# Antibody Fv against a bacterial toxin-antitoxin protein: the Trp31 and Arg107 face

The most distinctive feature of this site was an arginine on an exposed strand, with a lysine next to it and a tryptophan close by. They belonged to the target, a toxin-antitoxin protein from a bacterial candidate phylum. The binder was an antibody Fv. Its heavy chain covered the basic strand, and its light chain reached a neighboring loop.

Target sequence: MLKRFDEWNELKKNLQKYSMPPYFKPREIWWCHLGSNIGFEQDGKGADFARPVLVLNSYNRNIFLAVPLSSKIKPDNFYYKKIKYSNNRYSVIISQIRLLDSKRLIRKITTLDKKQFEEVRNCVKAII

Starting antibody, both chains: VH: EVQLQQSGAELVKPGASVKLSCKASGYDFTGANYHWVKQRPGRGLEWIGRIDTYDGDTKYNLKFKSKATLTVDKPSSTAYMQLSSLTSEDSAVYYCARDDLQSPYPEYYWGQGTTLTVSS VL: QAVVTQESALTTSPGETVTLTCRSSTGAVNDFNQPNWVQEKPRHLFTGLIGGTTYRVPGVPARFSGSLIGNKAALTITGAQTEDEAIYFCALTDQGLLVFGGGTKLTVL

This is the structural model for those sequences.
Amino acid sequence: MLKRFDEWNELKKNLQKYSMPPYFKPREIWWCHLGSNIGFEQDGKGADFARPVLVLNSYNRNIFLAVPLSSKIKPDNFYYKKIKYSNNRYSVIISQIRLLDSKRLIRKITTLDKKQFEEVRNCVKAII
Amino acid sequence: EVQLQQSGAELVKPGASVKLSCKASGYDFTGANYHWVKQRPGRGLEWIGRIDTYDGDTKYNLKFKSKATLTVDKPSSTAYMQLSSLTSEDSAVYYCARDDLQSPYPEYYWGQGTTLTVSS
Amino acid sequence: QAVVTQESALTTSPGETVTLTCRSSTGAVNDFNQPNWVQEKPRHLFTGLIGGTTYRVPGVPARFSGSLIGNKAALTITGAQTEDEAIYFCALTDQGLLVFGGGTKLTVL
């Protein structure tokens, strides 16, 4: 199946030139322009190439470490961790950890509770 | 179908406070943002602010920061807006609008509005 | 701080195509302003039509479409119907704040 690389490249240029990066913090879940990536690397969906991500750590106002979320629930293992906020259920894709720029952030969804956040952090630590 | 039911019309005197409510039914109350909007005749719509029902985070239009206080009550699935130190300029229809955050684009579900009349 | 400007009124006829526009005082409107279109019908009936630049909200008739035209957000009604007579508001995000335009009264005769 063909990936929309050229279309993503146009959005990427617009992000670089026009995006006004928002304020963000660790534990926040955001809609994020994840883009169209190579092979099995996680893509964003739709016209905005978007997927929710969980911010694991911020290194400055611009750069953060994140893991993407999937609505396709997987059993917990080294590479997947289920989370829930309210009645919304997701699998965090631990193995798809990425360093990203805040120009990619679209809008905040919520802040994950501390207990679940630490569980996700521990899963990340266990595979690196 | 998403349904938002707002509290009934209010007639109050200047200087008083009022608390308007917005109750969700037909879907999960939490995991969304609730926005509050003011409408006066001939003056369009003004955004007051919004509240995240999961973590309680709020954001306000600076014009309303000292006027409005947004809260939620999860057990009753109700969002509230308190308006303080009322004047005639606060007479308006007030709407709540729900953004379920299931898309990178806003999808708003609107309540029916609450008419507030501030009269001496 | 931004002012969002819409046409105050437009008149069209059934079957015609009409386009409403939404301009920002702070610059060209693009995807990062997260434009949004809402319809107000009598008895305070508000319905979201378009989220972002082009996303038609589920259940909204296909005759409604969103776009960017030059420096403005646009709502196009292709083949207007008499029930489309309403007030149409656009909203833009400006530095995390939601800002509404003045609304466009659409008359369908």

The arginine is Arg107, the lysine Lys108 and the tryptophan Trp31. Antibody residues are numbered sequentially along each chain, not by an antibody scheme. All structures and binding effects described here were computed, and none was measured. Each mutant was built on the best design so far and replaced it only if predicted to bind better.

## Heavy-chain loops along the strand

The mutant with heavy-chain G31D+Y54V was predicted to bind the target far less avidly than the best design so far, here the starting antibody. Gly31, in CDR-H1, had made a backbone hydrogen bond to target Ser86. Tyr54, in CDR-H2, had packed on Tyr85, Ser86 and Thr110 and hydrogen-bonded to Asp113. The model gave no reliable placement for the mutant. Valine is smaller and cannot form a side-chain hydrogen bond, which may have contributed.

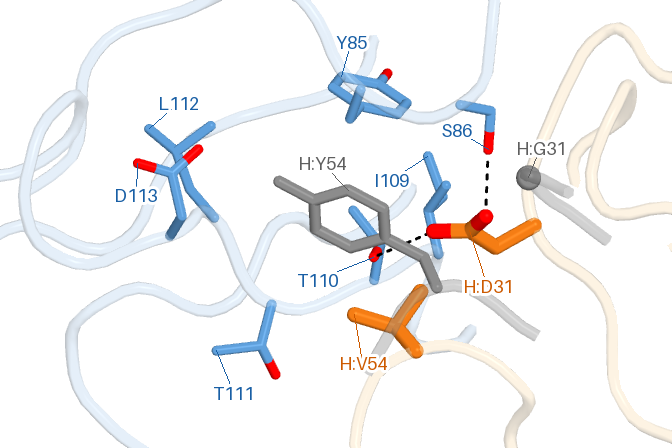
Close-up of heavy-chain G31D and Y54V near target Tyr85, Ser86, Thr110 and Asp113, with old side chains gray, new ones orange and target residues blue. The close-ups each come from a single predicted structure, whose polar contacts are dashed; the text goes by what most predictions agree on, which may be fewer bonds.

Mutant heavy-chain G31R+D52S+P106S, scored against the target: a large predicted loss in affinity. Arg31 gained packing and a hydrogen bond at target Asn88, but Ser52 lost the hydrogen bond Asp52 had made to Thr110. Residue 106 made only slight contact either way. Elsewhere, Tyr54 lost its bond to Asp113 and Leu101 its packing on Ile109. The shorter serine probably reached less of the strand, though the three mutations were not separated.

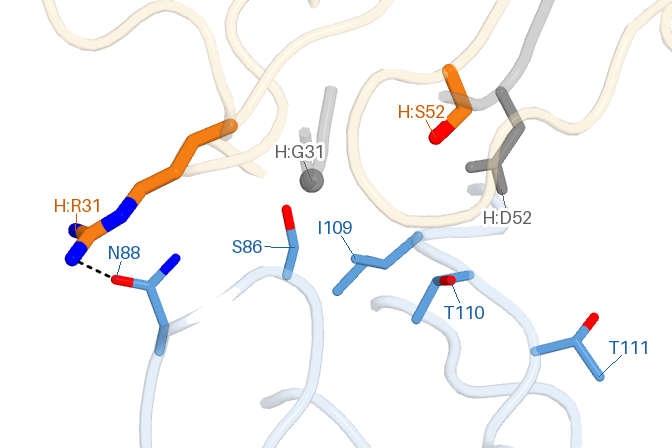
Close-up of heavy-chain G31R and D52S near target Ser86, Asn88, Ile109, Thr110 and Thr111.

Swapped into the best design so far, the heavy-chain D55E+D57G+S103M change was predicted to impair binding severely. Asp55 had packed on and hydrogen-bonded to target Thr111, Asp57 had formed a salt bridge with Lys108, and Ser103 had made backbone hydrogen bonds to Trp31 and Arg107. No dependable complex was modelled for the mutant. Glycine has no side chain to pair with Lys108, a plausible part of the loss.

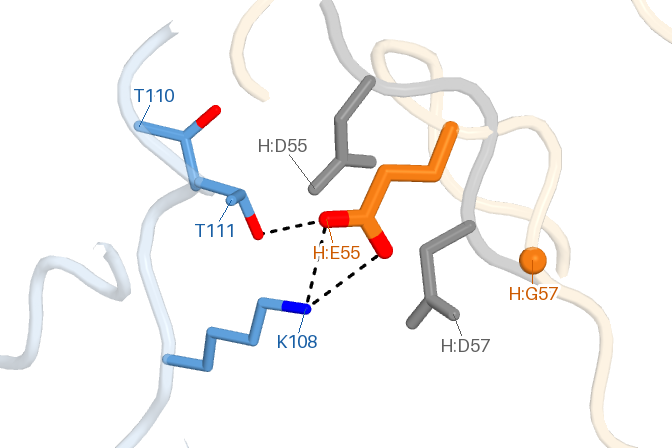
Close-up of heavy-chain D55E and D57G near target Lys108, Thr110 and Thr111.

The mutant with heavy-chain G31F+Y105K was expected to bind far less avidly than the best design so far. In CDR-H3, Tyr105 had packed on and hydrogen-bonded to target Asp48, while its backbone bonded to Arg107. The mutant's pose was too uncertain to read contacts from. Lysine could still attract Asp48 by charge, but it lacks the aromatic surface of tyrosine, which may have mattered.

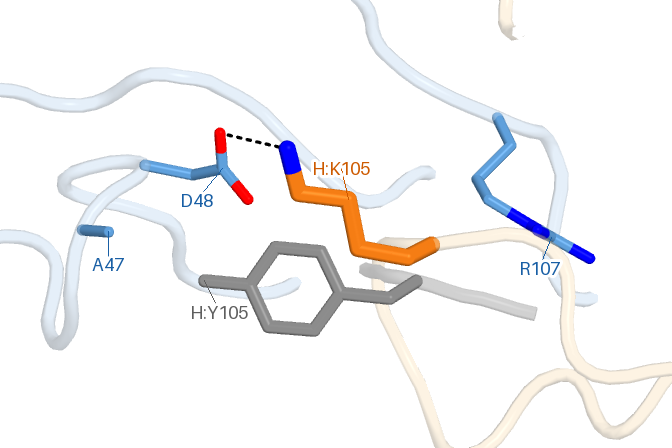
Close-up of heavy-chain Y105K near target Ala47, Asp48 and Arg107.

Mutant heavy-chain D55E+L101P+S103K, scored against the target: a large predicted loss in affinity. Pro101 kept the backbone bond to Trp31 and the packing on Ile109, and Lys103 kept both backbone bonds. Glu55 still packed on Thr111 but lost its hydrogen bonds there. Heavy-chain Pro104 also lost packing on Ala50 and Ile106. Placing a positive lysine beside Arg107 was probably unfavorable, but the contacts do not show which mutation did most harm.

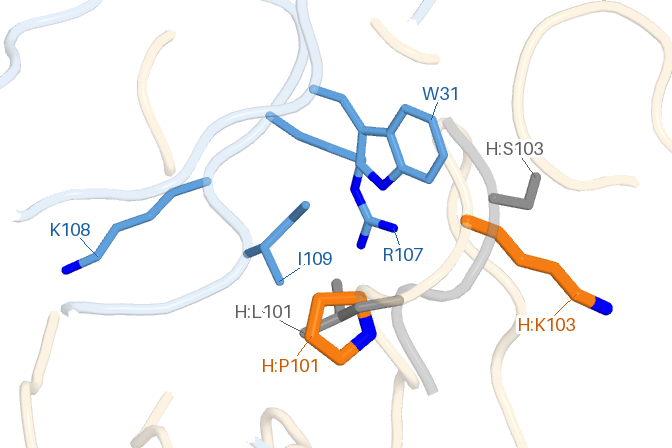
Close-up of heavy-chain L101P and S103K near target Trp31, Arg107, Lys108 and Ile109.

## CDR-H3 at Arg107 and Trp31

Swapped into the best design so far, the heavy-chain D99L change was predicted to impair binding severely. Asp99 had formed a salt bridge with target Arg107. Leucine carries no charge and could not replace it, the likeliest reason for the loss. The model offered no trustworthy pose, so any new contacts are unknown.

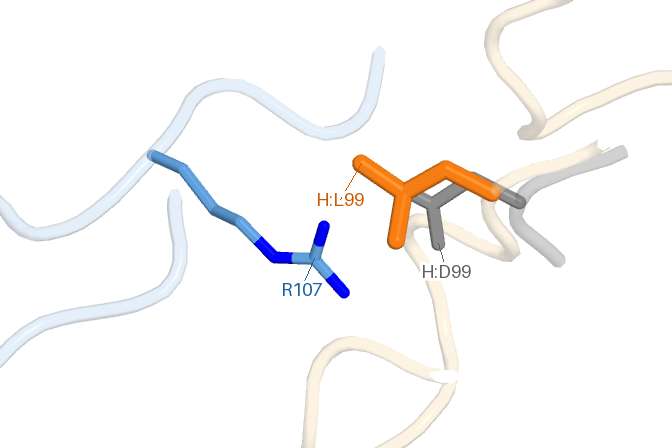
Close-up of heavy-chain D99L near target Arg107, with the mutant laid onto the earlier design's pose.

The mutant with heavy-chain P104W was predicted to bind far less avidly than the best design so far. Pro104 had packed on target Trp31, Ala50 and Ile106, with a backbone hydrogen bond to Arg107. Tryptophan is much larger and may not have fitted in the same space. With no confident placement of the mutant, that remains an inference.

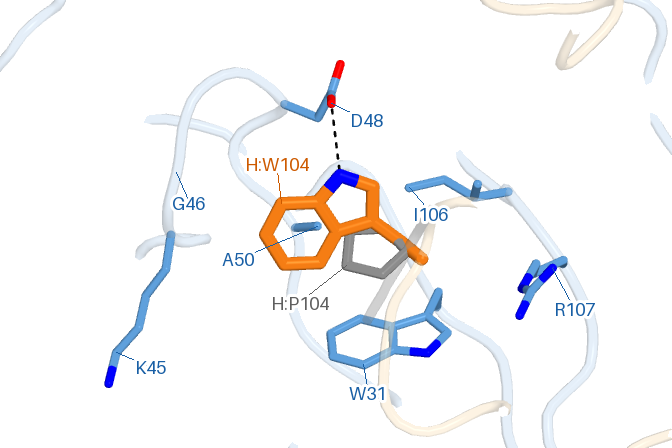
Close-up of heavy-chain P104W near target Trp31, Asp48, Ala50, Ile106 and Arg107.

Mutant heavy-chain D99G, scored against the target: a large predicted loss in affinity. This mutation tested the Arg107 salt bridge again, this time by removing the side chain altogether. The predicted pose was again unreliable. The loss of the negative charge, common to the leucine and glycine mutants, is the simplest explanation.

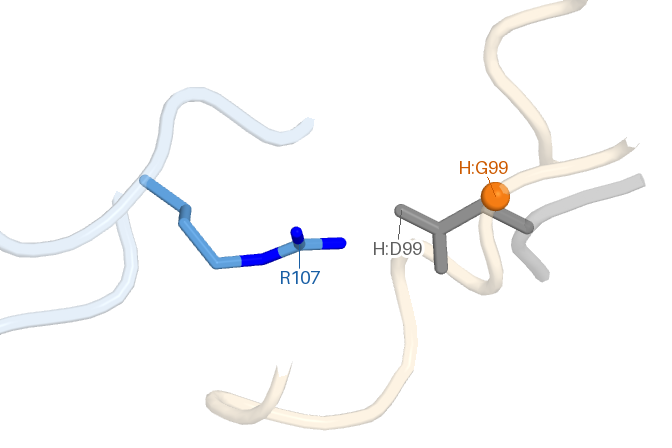
Close-up of heavy-chain D99G near target Arg107.

## CDR-L1, CDR-H2 and the neighboring loop

Swapped into the best design so far, the heavy-chain D28S + light-chain F32Y change was predicted to boost binding plainly, and both mutations were carried forward. Light-chain Phe32, in CDR-L1, had packed on target Leu15 and Tyr18. Tyr32 packed on Tyr18 and Lys103, and its side chain hydrogen-bonded to the backbone of Lys103. That added polar contact probably helped. Heavy-chain residue 28 had little contact before or after, but its share was not tested alone.

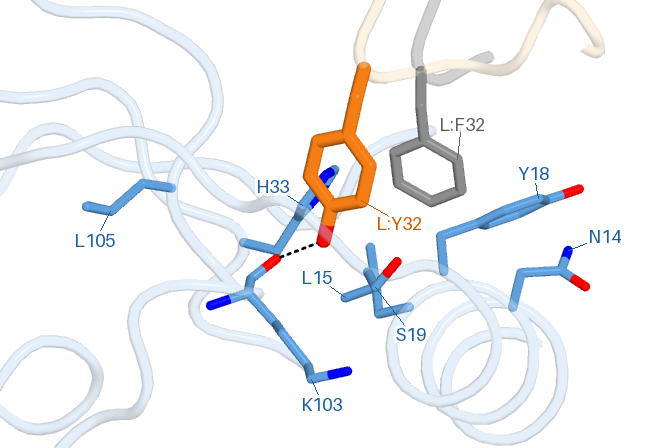
Close-up of light-chain F32Y near target Leu15, Tyr18, Ser19 and Lys103.

The mutant with heavy-chain Y54W+S103T + light-chain D31S was predicted to bind more avidly than the best design so far, a plain gain, and all three mutations were kept. Trp54 held the packing on target Tyr85, Ser86 and Thr110 and added Asn87, but gave up the hydrogen bond to Asp113. Thr103 retained both backbone bonds. Light-chain Ser31 packed on Tyr18, where Asp31 had made no steady contact, and neighboring Asn30 bonded to the backbone of Ser19. Tryptophan's larger aromatic surface may have contributed, but the gain belongs to the set.

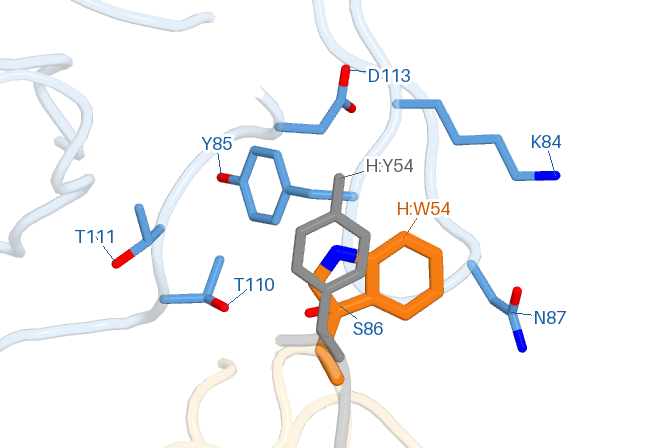
Close-up of heavy-chain Y54W near target Tyr85, Ser86, Asn87, Thr110 and Asp113.

Mutant heavy-chain D100E+L101A + light-chain S31G, scored against the target: a large predicted loss in affinity. Glu100 kept a backbone bond to Arg107. Ala101 kept its backbone bond to Trp31 but lost the packing on Ile109, and Gly31 lost contact with Tyr18. Asp55 gained a salt bridge with Lys108, which evidently did not compensate. Alanine's smaller nonpolar surface is one likely cause among several.

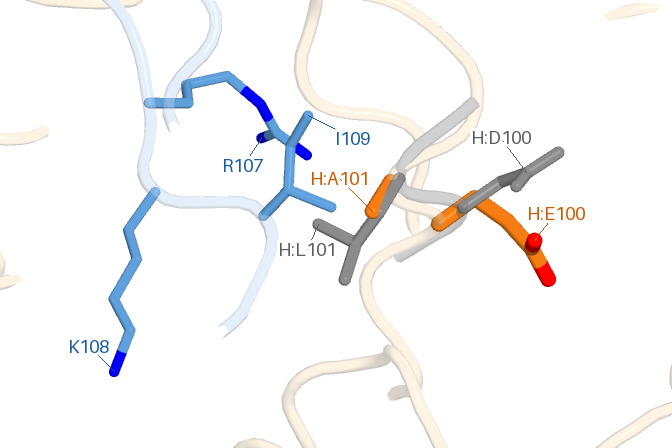
Close-up of heavy-chain D100E and L101A near target Arg107, Lys108 and Ile109.

## Fine contacts on the strand

Swapped into the best design so far, the heavy-chain G31Y+P106L change was predicted to impair binding severely. Gly31 had only grazed target Ser86, and Pro106 had only grazed Arg107. The mutant could not be placed with confidence. Both new side chains are bulkier, so crowding is possible, but the contacts do not settle the cause.

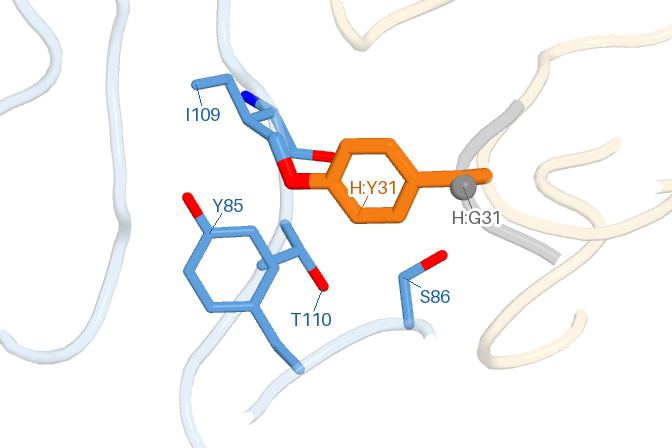
Close-up of heavy-chain G31Y near target Tyr85, Ser86, Ile109 and Thr110.

The mutant with heavy-chain D52N was predicted to bind more avidly than the best design so far, again a plain gain, and Asn52 was carried forward. Asp52 had hydrogen-bonded to target Thr110. The Asn52 side chain instead bonded to the backbone of Ile109, while heavy-chain Asp100 lost its backbone bond to Arg107. Asparagine remains polar without a charge, which may suit this spot, though the contacts alone do not explain the size of the gain.

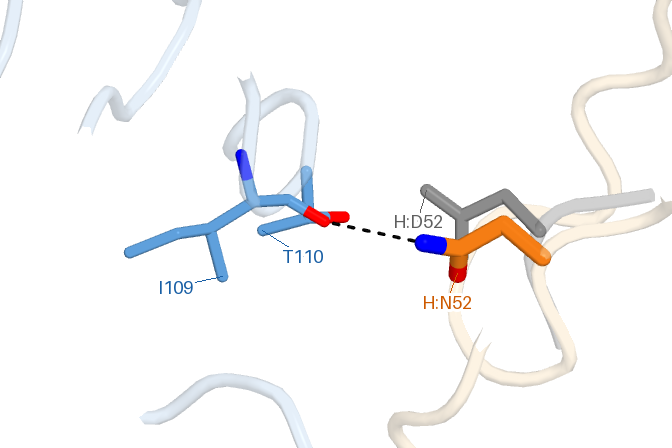
Close-up of heavy-chain D52N near target Ile109 and Thr110.

Mutant heavy-chain L101F + light-chain Y32D+Q95P, scored against the target: a large predicted loss in affinity. Phe101 kept the contacts of Leu101 and added packing on Arg107. Tyr32 had by then packed across Tyr18, Ser19, Met20, Pro21, Pro22 and Lys103; Asp32 reached only Ser19 and Met20. Pro95, in CDR-L3, lost the slight contacts of Gln95. The loss of aromatic surface at position 32 probably hurt, but it was not isolated.

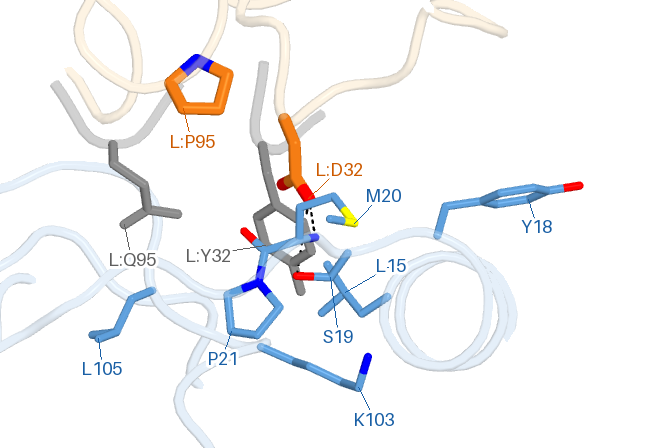
Close-up of light-chain Y32D and Q95P near target Tyr18, Ser19, Met20, Pro21 and Lys103.

Swapped into the best design so far, the heavy-chain P106A + light-chain Q95N change was predicted to leave binding about the same, and neither mutation was kept. Ala106 lost most of the packing Pro106 had made on target Arg107, while Asn95 gained packing on Tyr23. These small changes may have offset each other.

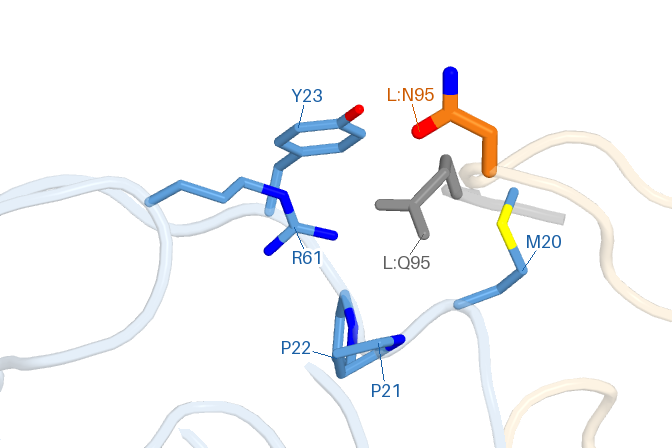
Close-up of light-chain Q95N near target Met20, Pro21, Pro22 and Tyr23.

The mutant with heavy-chain N52L + light-chain Y32E was predicted to bind less avidly than the best design so far, a plain loss. Leu52 packed on target Lys108 but lost the bond to the Ile109 backbone. Glu32 packed on Leu15 and Ser19 and hydrogen-bonded to His33, giving up the broad loop contact of Tyr32. Leucine's nonpolar side chain could not replace the hydrogen bond, a probable part of the loss.

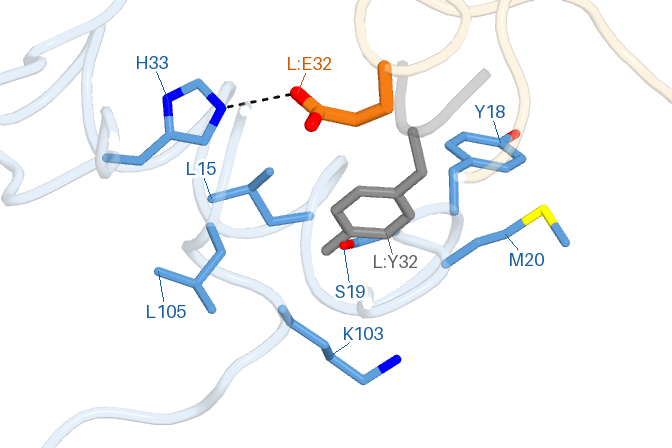
Close-up of light-chain Y32E near target Leu15, Tyr18, Ser19, His33 and Lys103.

Mutant heavy-chain N52D+D55E, scored against the target: a large predicted loss in affinity. Asp52 made no steady contact, and Glu55 only skimmed Thr110 and Thr111, where Asp55 had hydrogen-bonded to both. New bonds from Asp100 and Thr103 to Arg107 did not make up for this. Glutamate has the same charge as aspartate but is longer, so size may explain the poorer fit.

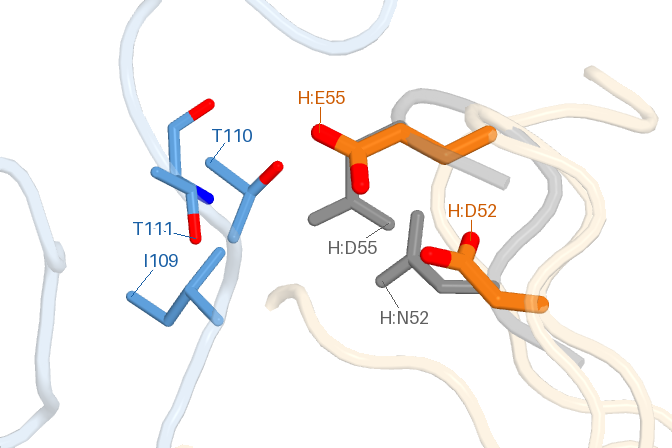
Close-up of heavy-chain N52D and D55E near target Ile109, Thr110 and Thr111.

## What this target wants from a binder

The best design overall carried heavy-chain D28S, D52N, Y54W and S103T with light-chain D31S and F32Y. It was predicted to bind far better than the starting antibody.

Final antibody, both chains: VH: EVQLQQSGAELVKPGASVKLSCKASGYSFTGANYHWVKQRPGRGLEWIGRINTWDGDTKYNLKFKSKATLTVDKPSSTAYMQLSSLTSEDSAVYYCARDDLQTPYPEYYWGQGTTLTVSS VL: QAVVTQESALTTSPGETVTLTCRSSTGAVNSYNQPNWVQEKPRHLFTGLIGGTTYRVPGVPARFSGSLIGNKAALTITGAQTEDEAIYFCALTDQGLLVFGGGTKLTVL

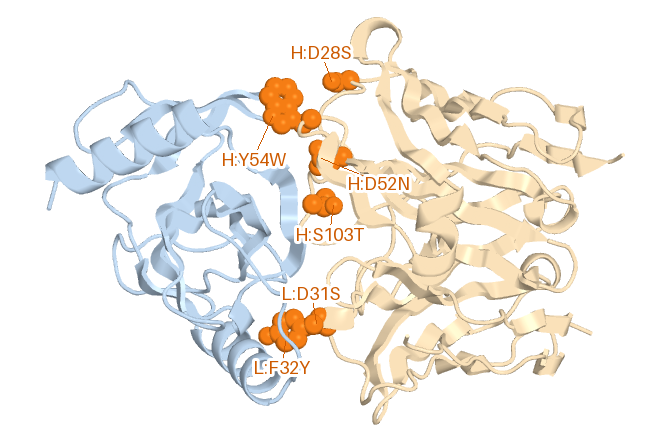
The whole final complex, with the target pale blue, the binder pale orange and side chains that differ from the start shown as orange spheres.

The predictions favor a negative side chain facing target Arg107. Heavy-chain Asp99 is the clearest case, since leucine and glycine each failed there alone. They also favor proline at heavy-chain 104, against Trp31, Ala50 and Ile106; tryptophan alone was strongly disfavored.

At heavy-chain 52, asparagine was favored over aspartate in a direct test. Serine and leucine appeared only in losing combinations. At 55, aspartate looks better than glutamate, which lost ground in three combinations but was never tried alone. At 54, a large aromatic is favored over valine, again from grouped mutations. Leucine at 101 and a small threonine at 103 are reasonable choices with the same caveat.

For the light chain, tyrosine at 32 suits the loop from Tyr18 to Pro22 and nearby Lys103, while acidic replacements accompanied losses. Serine at 31 is favored more tentatively.

The predictions advise against replacing heavy-chain Gly31: aspartate, arginine, phenylalanine and tyrosine all came with large losses, though always alongside other mutations. Heavy-chain 106 and light-chain 95 seem more tolerant, since alanine and asparagine there, made together, changed little.